Side-chain replacements in a nanobody against a bacterial nucleotidyltransferase domain-containing protein

The starting design was a 124-residue nanobody modelled against a bacterial nucleotidyltransferase domain-containing protein, with CDR2 lying along a target loop and CDR3 reaching across neighbouring strands. All structures and binding changes described here were computed, not measured.

Target sequence: MVEPNPKYLDEVRSILFNSLPKHSVRIYLFGSWARGKAQRISDIDVGIWPLQALPPAQLSRLREQFEESHIPYPVEIVDLSTVSPEFRERVLKEGILWNDFENASPSPKKL

Starting nanobody: QVQLVESGGGLVQAGGSLRLSCAASGRTDSILVMGWFRQAPGKEREFVAAIQVGIGITYYADSVKGRFTISRDNAKNTVYLQMNSLKPEDTAVYYCAAEVLESDGGPPHLAVYWGQGTQVTVSS

Modelled complex:
């Protein structure tokens, strides 16, 4: 049984954080990699939840970055705003949240 | 609406331990993440620890890894922060936070709810 190298998840995560407007998205790992059941041929499934409009073609450029990277797995980028409510709920509840909490958490409100 | 109530703060000697609690009430079904932030006098509020509701994945700031443990009691919508090996630089007001994904048939948005904070003071 093949166990994928977690280093590639770190690289995927780094590309996402450098490429997306951190305060305007939530990022989830889902699918077989999130369940610990990834195989040698498994896609890395990433859900992006835009909390406000992304610049035009942002996701297309992101997908090109993954194609040009050294990551040996297909990286599937899913825009969670365009999927069914049932699928979205499953990803939000069962996916692994990947956000940088200092940048992904809403700004602290004055108390 | 979600309400958060912290407890467990206090004065403790360096090397000691404290356990903070944060009970959530109200519309808790939509909470995605619960966690802790802290703010020392004259400093910006900083992330401490978080737990993703449901799957239970935990996250820690580097400054507290190995010393602090976040956990959640699913039945009570309560998260805990077990703080061990406390140092004077851990002195701060600790705030509980909950991130809630809210949707009302329109664009979804993220709402953050904060507790009022609990003081932790670590004497040398």
């Amino acid at each position: 049984m093949v166990e994928p190298n977690p280093k590639y998840l770190d690289e995927v995560r780094s590309i996402l954080f450098n490429s997306l407007p951190k305060h305007s998205v939530r990022i989830y790992l889902f699918g077989s990699w999130a369940r610990g059941k990834a195989q040698r041929i498994s896609d890395i499934d990433v859900g992006i939840w835009p909390l406000q409009a992304l610049p035009p073609a942002q996701l297309s450029r992101l997908r090109e970055q993954f194609e040009e990277s050294h990551i040996p797995y297909p990286v599937e980028i899913v825009d969670l705003s365009t999927v069914s409510p049932e699928f979205r709920e499953r990803v939000l509840k069962e996916g692994i949240l990947w956000n940088d909490f200092e940048n992904a958490s809403p700004s602290p409100k004055k108390l | 609406q979600v309400q958060l109530v912290e407890s467990g703060g206090g004065l403790v000697q360096a090397g000691g331990s404290l356990r903070l609690s944060c009970a959530a009430s109200g519309r808790t079904d939509s909470i995605l993440v619960m966690g802790w932030f802290r703010q020392a006098p004259g400093k910006e509020r900083e992330f401490v620890a978080a737990i993703q509701v449901g799957i239970g994945i935990t996250y820690y700031a580097d400054s507290v890894k190995g010393r602090f443990t976040i956990s959640r009691d699913n039945a009570k919508n309560t998260v805990y922060l077990q703080m061990n090996s406390l140092k004077p630089e851990d002195t701060a007001v600790y705030y509980c936070a909950a991130e809630v994904l809210e949707s009302d048939g329109g664009p979804p948005h993220l709402a953050v709810y904060w507790g009022q904070g609990t003081q932790v003071t670590v004497s040398s």

Numbering runs sequentially along each chain, not by an antibody scheme. Binder Val33, Phe47, Ala50 and Tyr59 surrounded target Phe101, while binder Gln52 and Tyr59 hydrogen-bonded to the target's loop backbone. In CDR3, Glu99 formed a salt bridge with target Arg26, and Leu101 and Pro108 rested against target Trp49. Each mutant was made from, and compared with, the best design so far, called the working design.

The first mutant combined A50N, I55R and E99Q. Ala50 had touched target Phe101, Ile55 target Glu94 and Ile96, and Glu99 target Arg26. Introducing these gave much looser predicted binding, with no reliable pose. Loss of the salt bridge or added polarity at two nonpolar contacts could have been responsible.

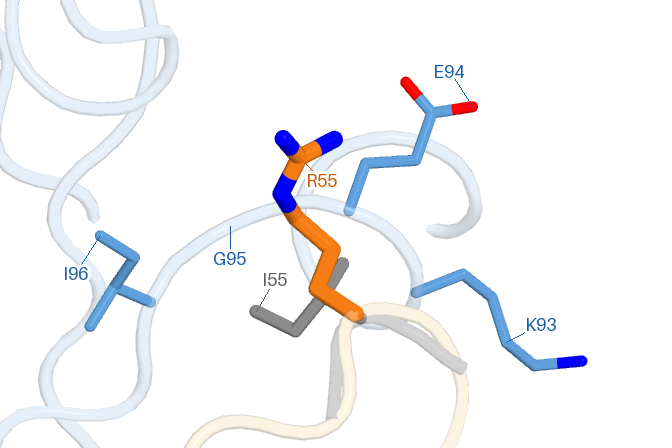
I55R overlaid on the earlier pose, with the old side chain gray, the new one orange and target Lys93 to Ile96 blue. These views use one predicted model apiece and draw its polar contacts as dashes; the discussion ignores those that don't recur across predictions.

V53S, P108Y and L110I changed a valine that grazed target Lys93, the proline on target Trp49 and a leucine against target Arg26 and Leu51. Modelled engagement waned sharply, and the binder could not be placed confidently. The CDR3 patch may not have accommodated the added bulk or altered branching.

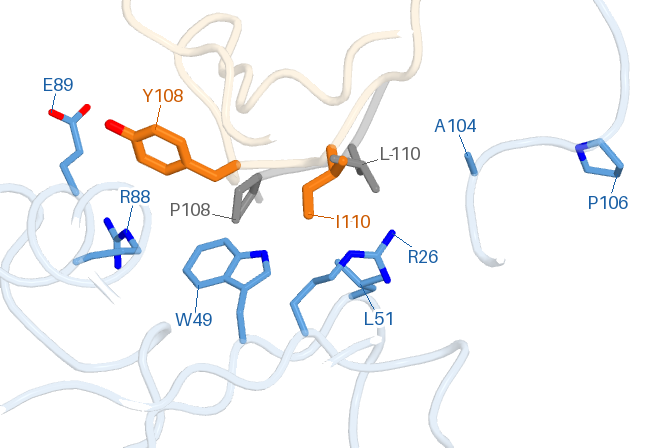
L110I and P108Y near target Arg26, Trp49 and Leu51.

D29W and V53Y put aromatics at two positions that brushed target Lys93, while L110V shortened the leucine on target Arg26 and Leu51. The model reported greatly impaired binding and no dependable pose. Crowding at the rim or thinner CDR3 packing were possible causes.

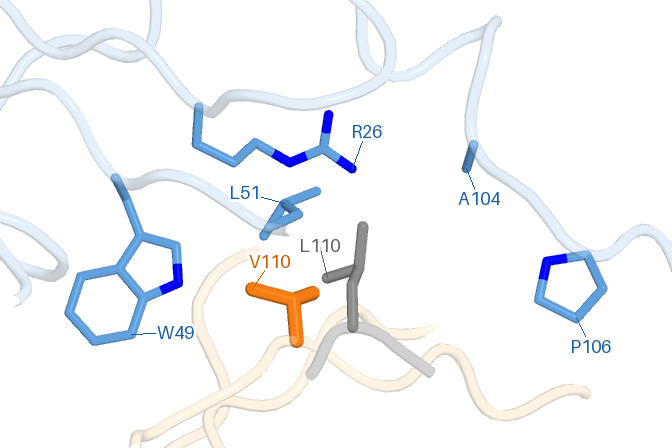
L110V near target Arg26, Trp49 and Leu51.

D29E, E99M and P108I altered the residues facing target Lys93, Arg26 and Trp49, respectively. This mutant was predicted to fall far short of the working design. Its placement was uncertain, but methionine cannot form a salt bridge, and removing proline may have loosened CDR3.

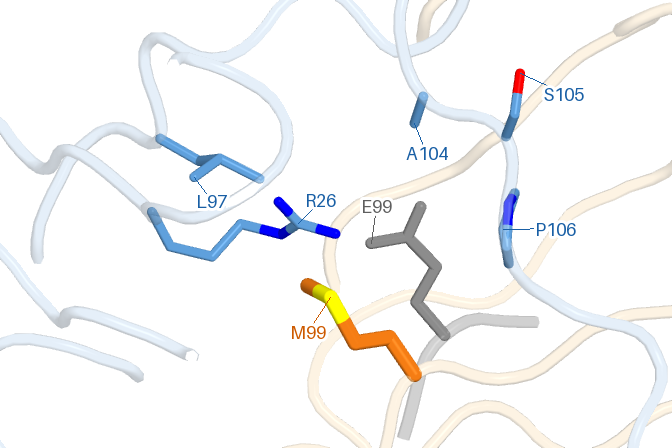
E99M near target Arg26, Leu97 and Pro106.

V53I, I55L and I57V exchanged aliphatic CDR2 residues lying along target Lys93, Glu94 and Ile96. In a word, the prediction was worse. No trustworthy pose emerged to explain the cost of such conservative replacements.

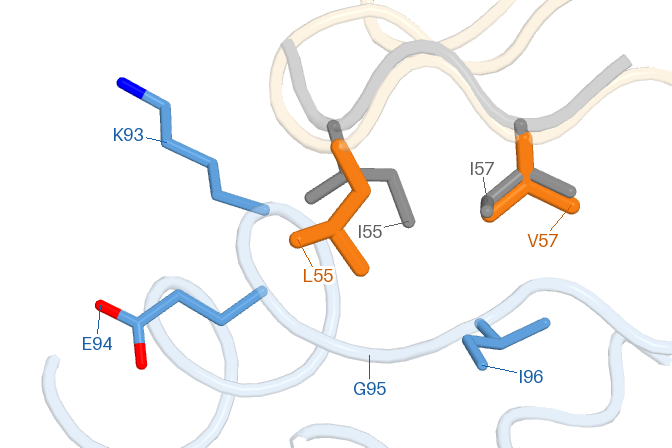
I55L and I57V beside target Glu94 and Ile96.

S103V and P107L changed CDR3 residues without lasting target contacts, and V112Y enlarged one touching target Pro106. Introducing them tightened predicted binding, and all three were carried forward. Tyr112 kept that contact, while Val103 and Leu107 still made none consistently. Binder Asp29 gained a backbone hydrogen bond to target Lys93, and framework Arg45 bonded to the backbone of target Pro106 and touched target Ser107. A broader interface may have helped, but no single replacement could be credited.

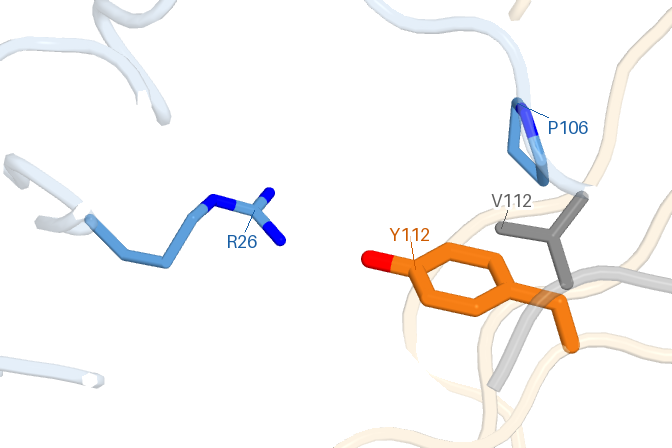
V112Y beside target Arg26 and Pro106.

Q52I and E99I replaced the glutamine bonded to the backbone of target Gly95 and Leu97 and the glutamate paired with target Arg26. Computed engagement fell steeply, leaving no reliable pose. Isoleucine's side chain can make neither polar interaction, which probably mattered.

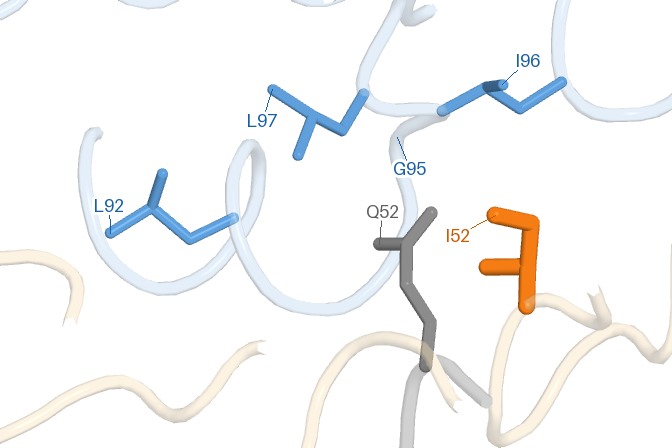
Q52I beside target Gly95, Ile96 and Leu97.

Q52F and P108L changed the same glutamine and the proline now touching target Trp49 and Arg88. The model indicated severely impaired binding and could not settle the binder's position. Lost hydrogen bonds and a less constrained CDR3 were plausible reasons.

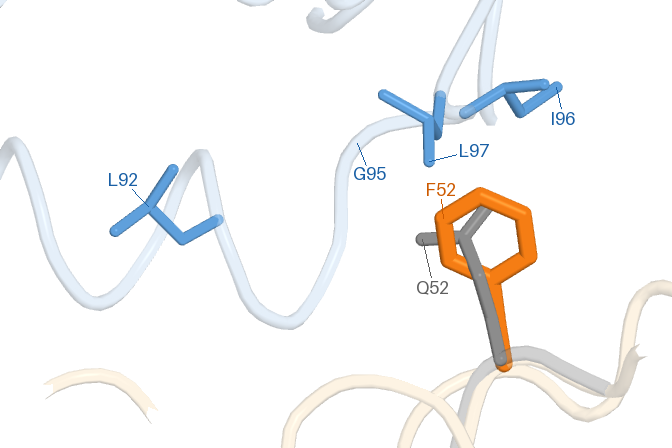
Q52F overlaid on the earlier pose, near target Gly95 and Leu97.

L110H and Y113E replaced the leucine against target Arg26 and Trp49 and a tyrosine with no persistent contact. The mutant was predicted to underperform the working design by a wide margin. Its pose was unresolved, though polar histidine may have suited that packing site poorly.

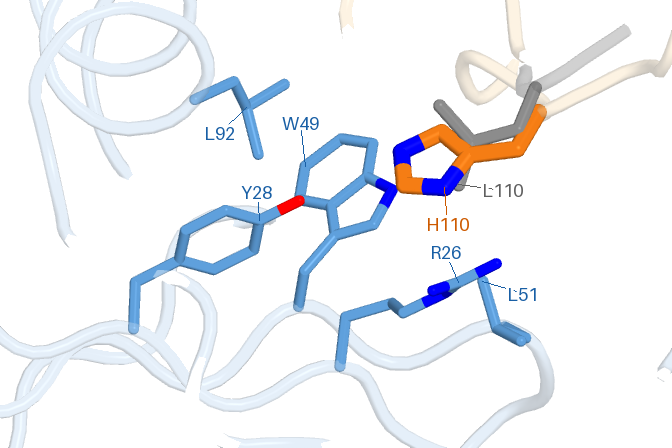
L110H near target Arg26, Tyr28 and Trp49.

A50T, L101Q and Y113W changed the alanine beside target Phe101, the leucine on target Trp49, Glu89 and Leu92, and the same unengaged tyrosine. In short, the prediction was far worse, without a convincing pose. Glutamine may have disrupted a largely hydrophobic patch, or threonine crowded the target's ring.

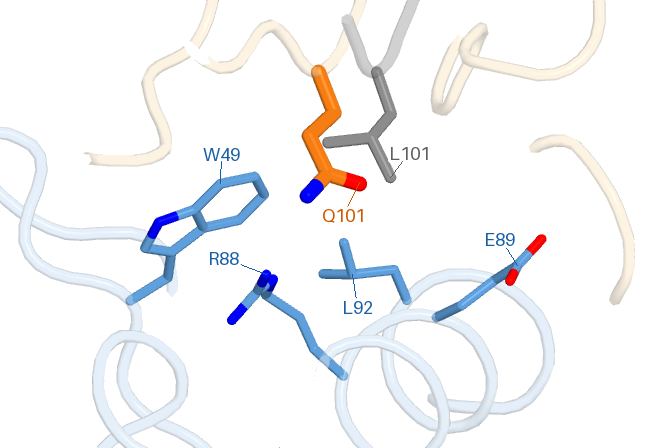
L101Q near target Trp49, Glu89 and Leu92.

I57V and H109Y changed residues that only skimmed target Ile96 and Trp49, respectively. Introducing the pair gave tighter predicted binding, and both entered the working design. Val57 settled against target Ile96, Tyr109 remained marginal, and framework contacts with target Pro106 and Ser107 disappeared. The shorter valine may have fitted better, although it was not tested alone and had also appeared in a poorer mutant.

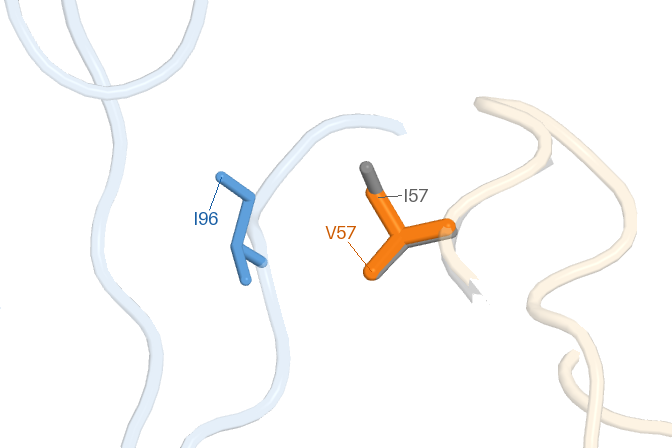
I57V beside target Ile96.

L32Q, Q52M and V57M replaced the CDR1 leucine on target Leu92 and Lys93, the backbone-bonding glutamine and the valine on target Ile96. Predicted engagement dropped greatly, and placement became uncertain. Methionine resembles glutamine in size but lacks its amide, again suggesting a need for those hydrogen bonds.

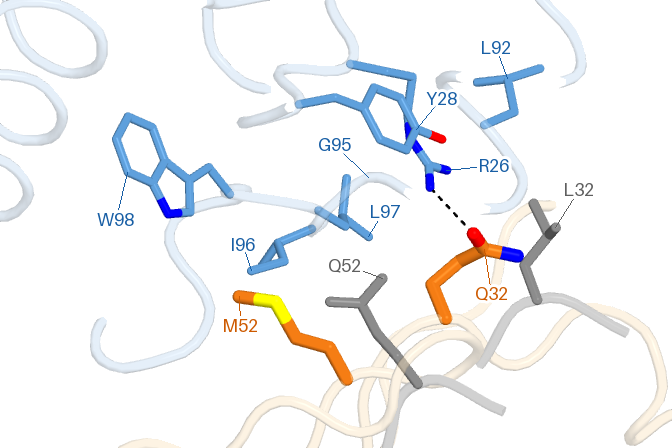
Q52M and L32Q near target Leu92, Gly95 and Leu97.

I55G removed the side chain on target Glu94 and Ile96, and V57I restored isoleucine against the latter. The model returned strongly impaired binding. Ile57 kept its contact, and binder Gly55 and Gln52 gained hydrogen bonds to the backbone of target Lys93. These apparently did not offset the lost packing or glycine's flexibility.

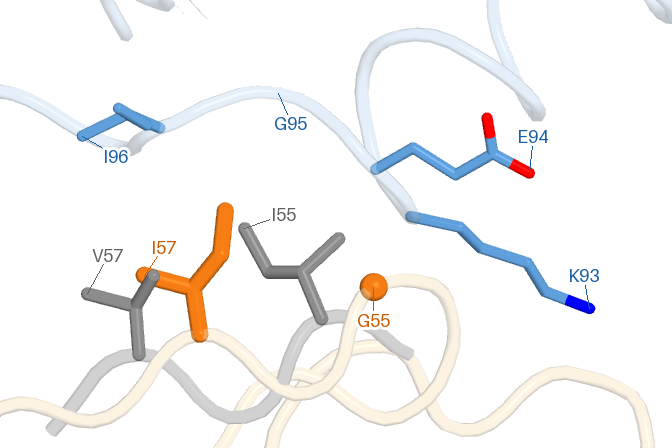
I55G and V57I beside target Lys93, Glu94 and Ile96.

V57W enlarged the valine on target Ile96, while L101Q again replaced the leucine on target Trp49, Glu89 and Leu92. Predicted binding trailed far behind the working design, with no secure pose. Tryptophan's bulk or glutamine's polarity could have been the cause.

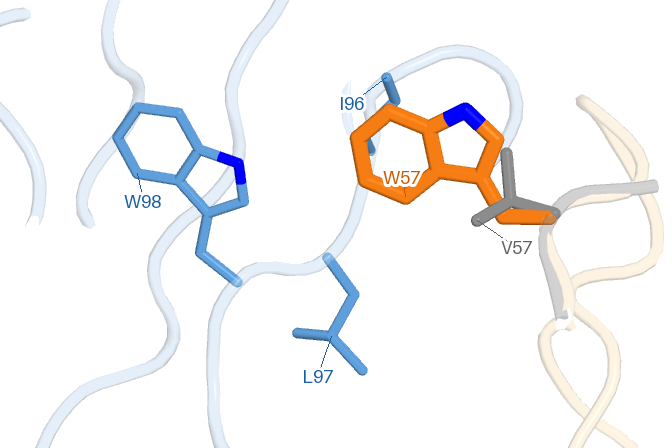
V57W overlaid on the earlier pose, near target Ile96, Leu97 and Trp98.

Y59E, L101V and L110K changed the tyrosine contacting target Leu97 and Phe101 and both leucines on target Trp49. The computed verdict was much worse, and the pose was indeterminate. Nonpolar packing was probably lost, and lysine may have been repelled by target Arg26.

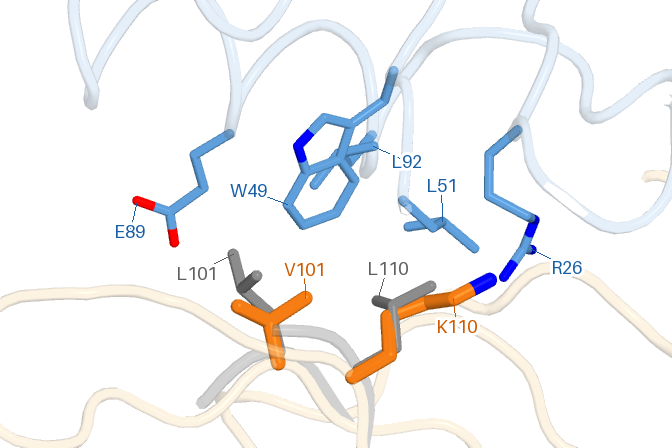
L110K and L101V overlaid on the earlier pose, near target Arg26, Trp49 and Leu92.

Y59R and L101F replaced that tyrosine and the leucine spanning target Trp49, Glu89 and Leu92. Introducing them loosened predicted binding greatly and shifted the pose. Arg59 formed a salt bridge with target Asp100 and bonded to its backbone, while the new phenylalanine retained target Trp49 and Leu92. Other contacts appeared, but binder Leu32, Phe47 and Gln52 lost their hold on target Lys93, Phe101 and Gly95, respectively. The new interactions seemingly came at the expense of better ones.

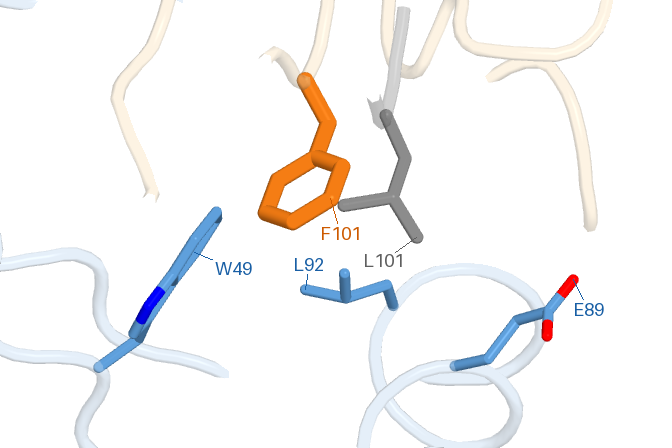
L101F near target Trp49, Glu89 and Leu92.

V33I lengthened a CDR1 valine that by then lacked a stable contact, and Y59H replaced the tyrosine touching target Phe101 and bonded to the backbone of target Leu97. Modelled engagement intensified, and both were kept. Ile33 and His59 both met target Phe101, although the tyrosine's hydrogen bond was gone. Binder Phe47 gained a backbone hydrogen bond to target Asn103, and binder Pro108 touched target Arg88. Fuller enclosure of the target's ring was a likely benefit.

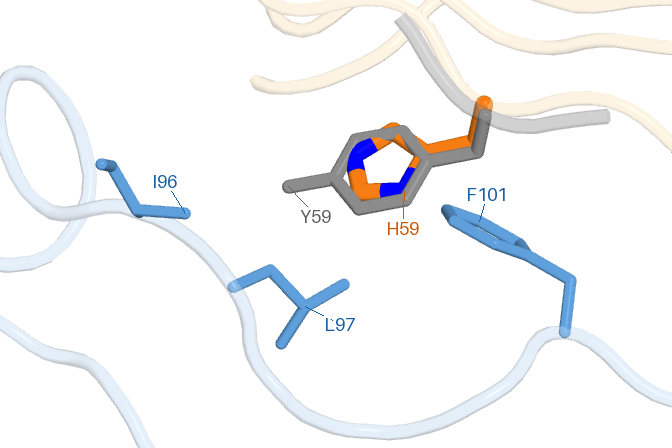
Y59H near target Ile96, Leu97 and Phe101.

H59Y and Y109H reverted the histidine on target Phe101 and the tyrosine grazing target Trp49. The model showed essentially unaltered binding, so the working design stood. Tyr59 regained its bond to target Leu97, and His109 stayed marginal. Unless the reversions cancelled each other, this pointed to Ile33 and Val57 as the likelier sources of the preceding two gains.

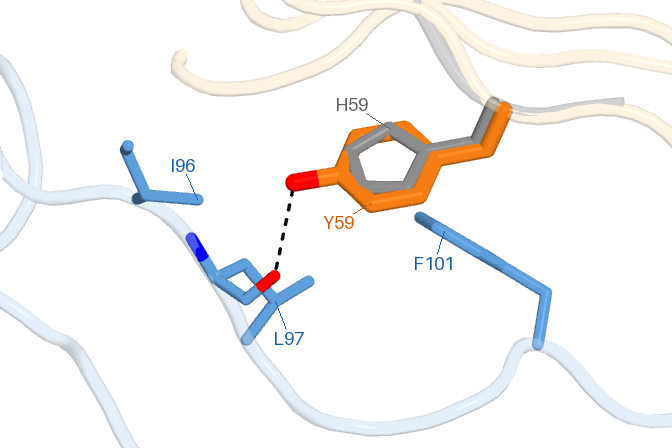
H59Y near target Ile96, Leu97 and Phe101.

The best design overall carried V33I, I57V, Y59H, S103V, P107L, H109Y and V112Y. It was predicted to bind far better than the start, through a confidently modelled interface.

Final sequence: QVQLVESGGGLVQAGGSLRLSCAASGRTDSILIMGWFRQAPGKEREFVAAIQVGIGVTHYADSVKGRFTISRDNAKNTVYLQMNSLKPEDTAVYYCAAEVLEVDGGLPYLAYYWGQGTQVTVSS

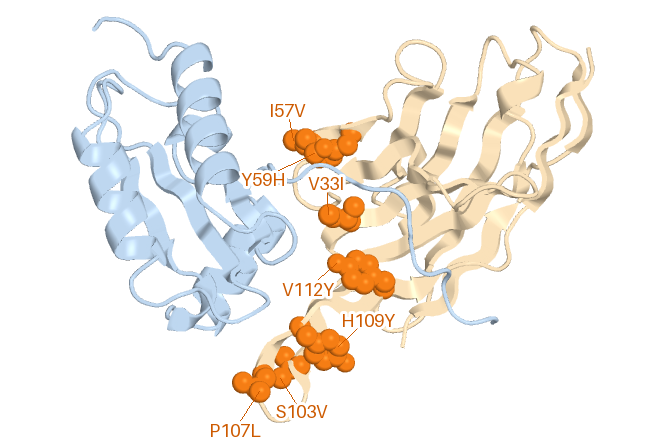
The final complex, with the target pale blue, the binder pale orange and side chains that differ from the start as orange spheres.

The predictions favored a binder that enclosed target Phe101 with Ile33, Phe47, a small Ala50 and either histidine or tyrosine at position 59. They also favored two polar anchors: binder Gln52 on the backbone of target Gly95 and Leu97, and binder Glu99 on target Arg26, which in the final model also hydrogen-bonded to binder Tyr112. Nonpolar binder residues carried much of the rest, with Leu101, Pro108 and Leu110 around target Trp49, Leu32 on target Leu92, and Ile55 and a compact residue at 57 near target Ile96. Mutants that removed an anchor, put charge at 59, or changed the shape or polarity of the leucines, Pro108 or Ile55 were disfavored, although replacements always came in groups and their individual effects remained inferences.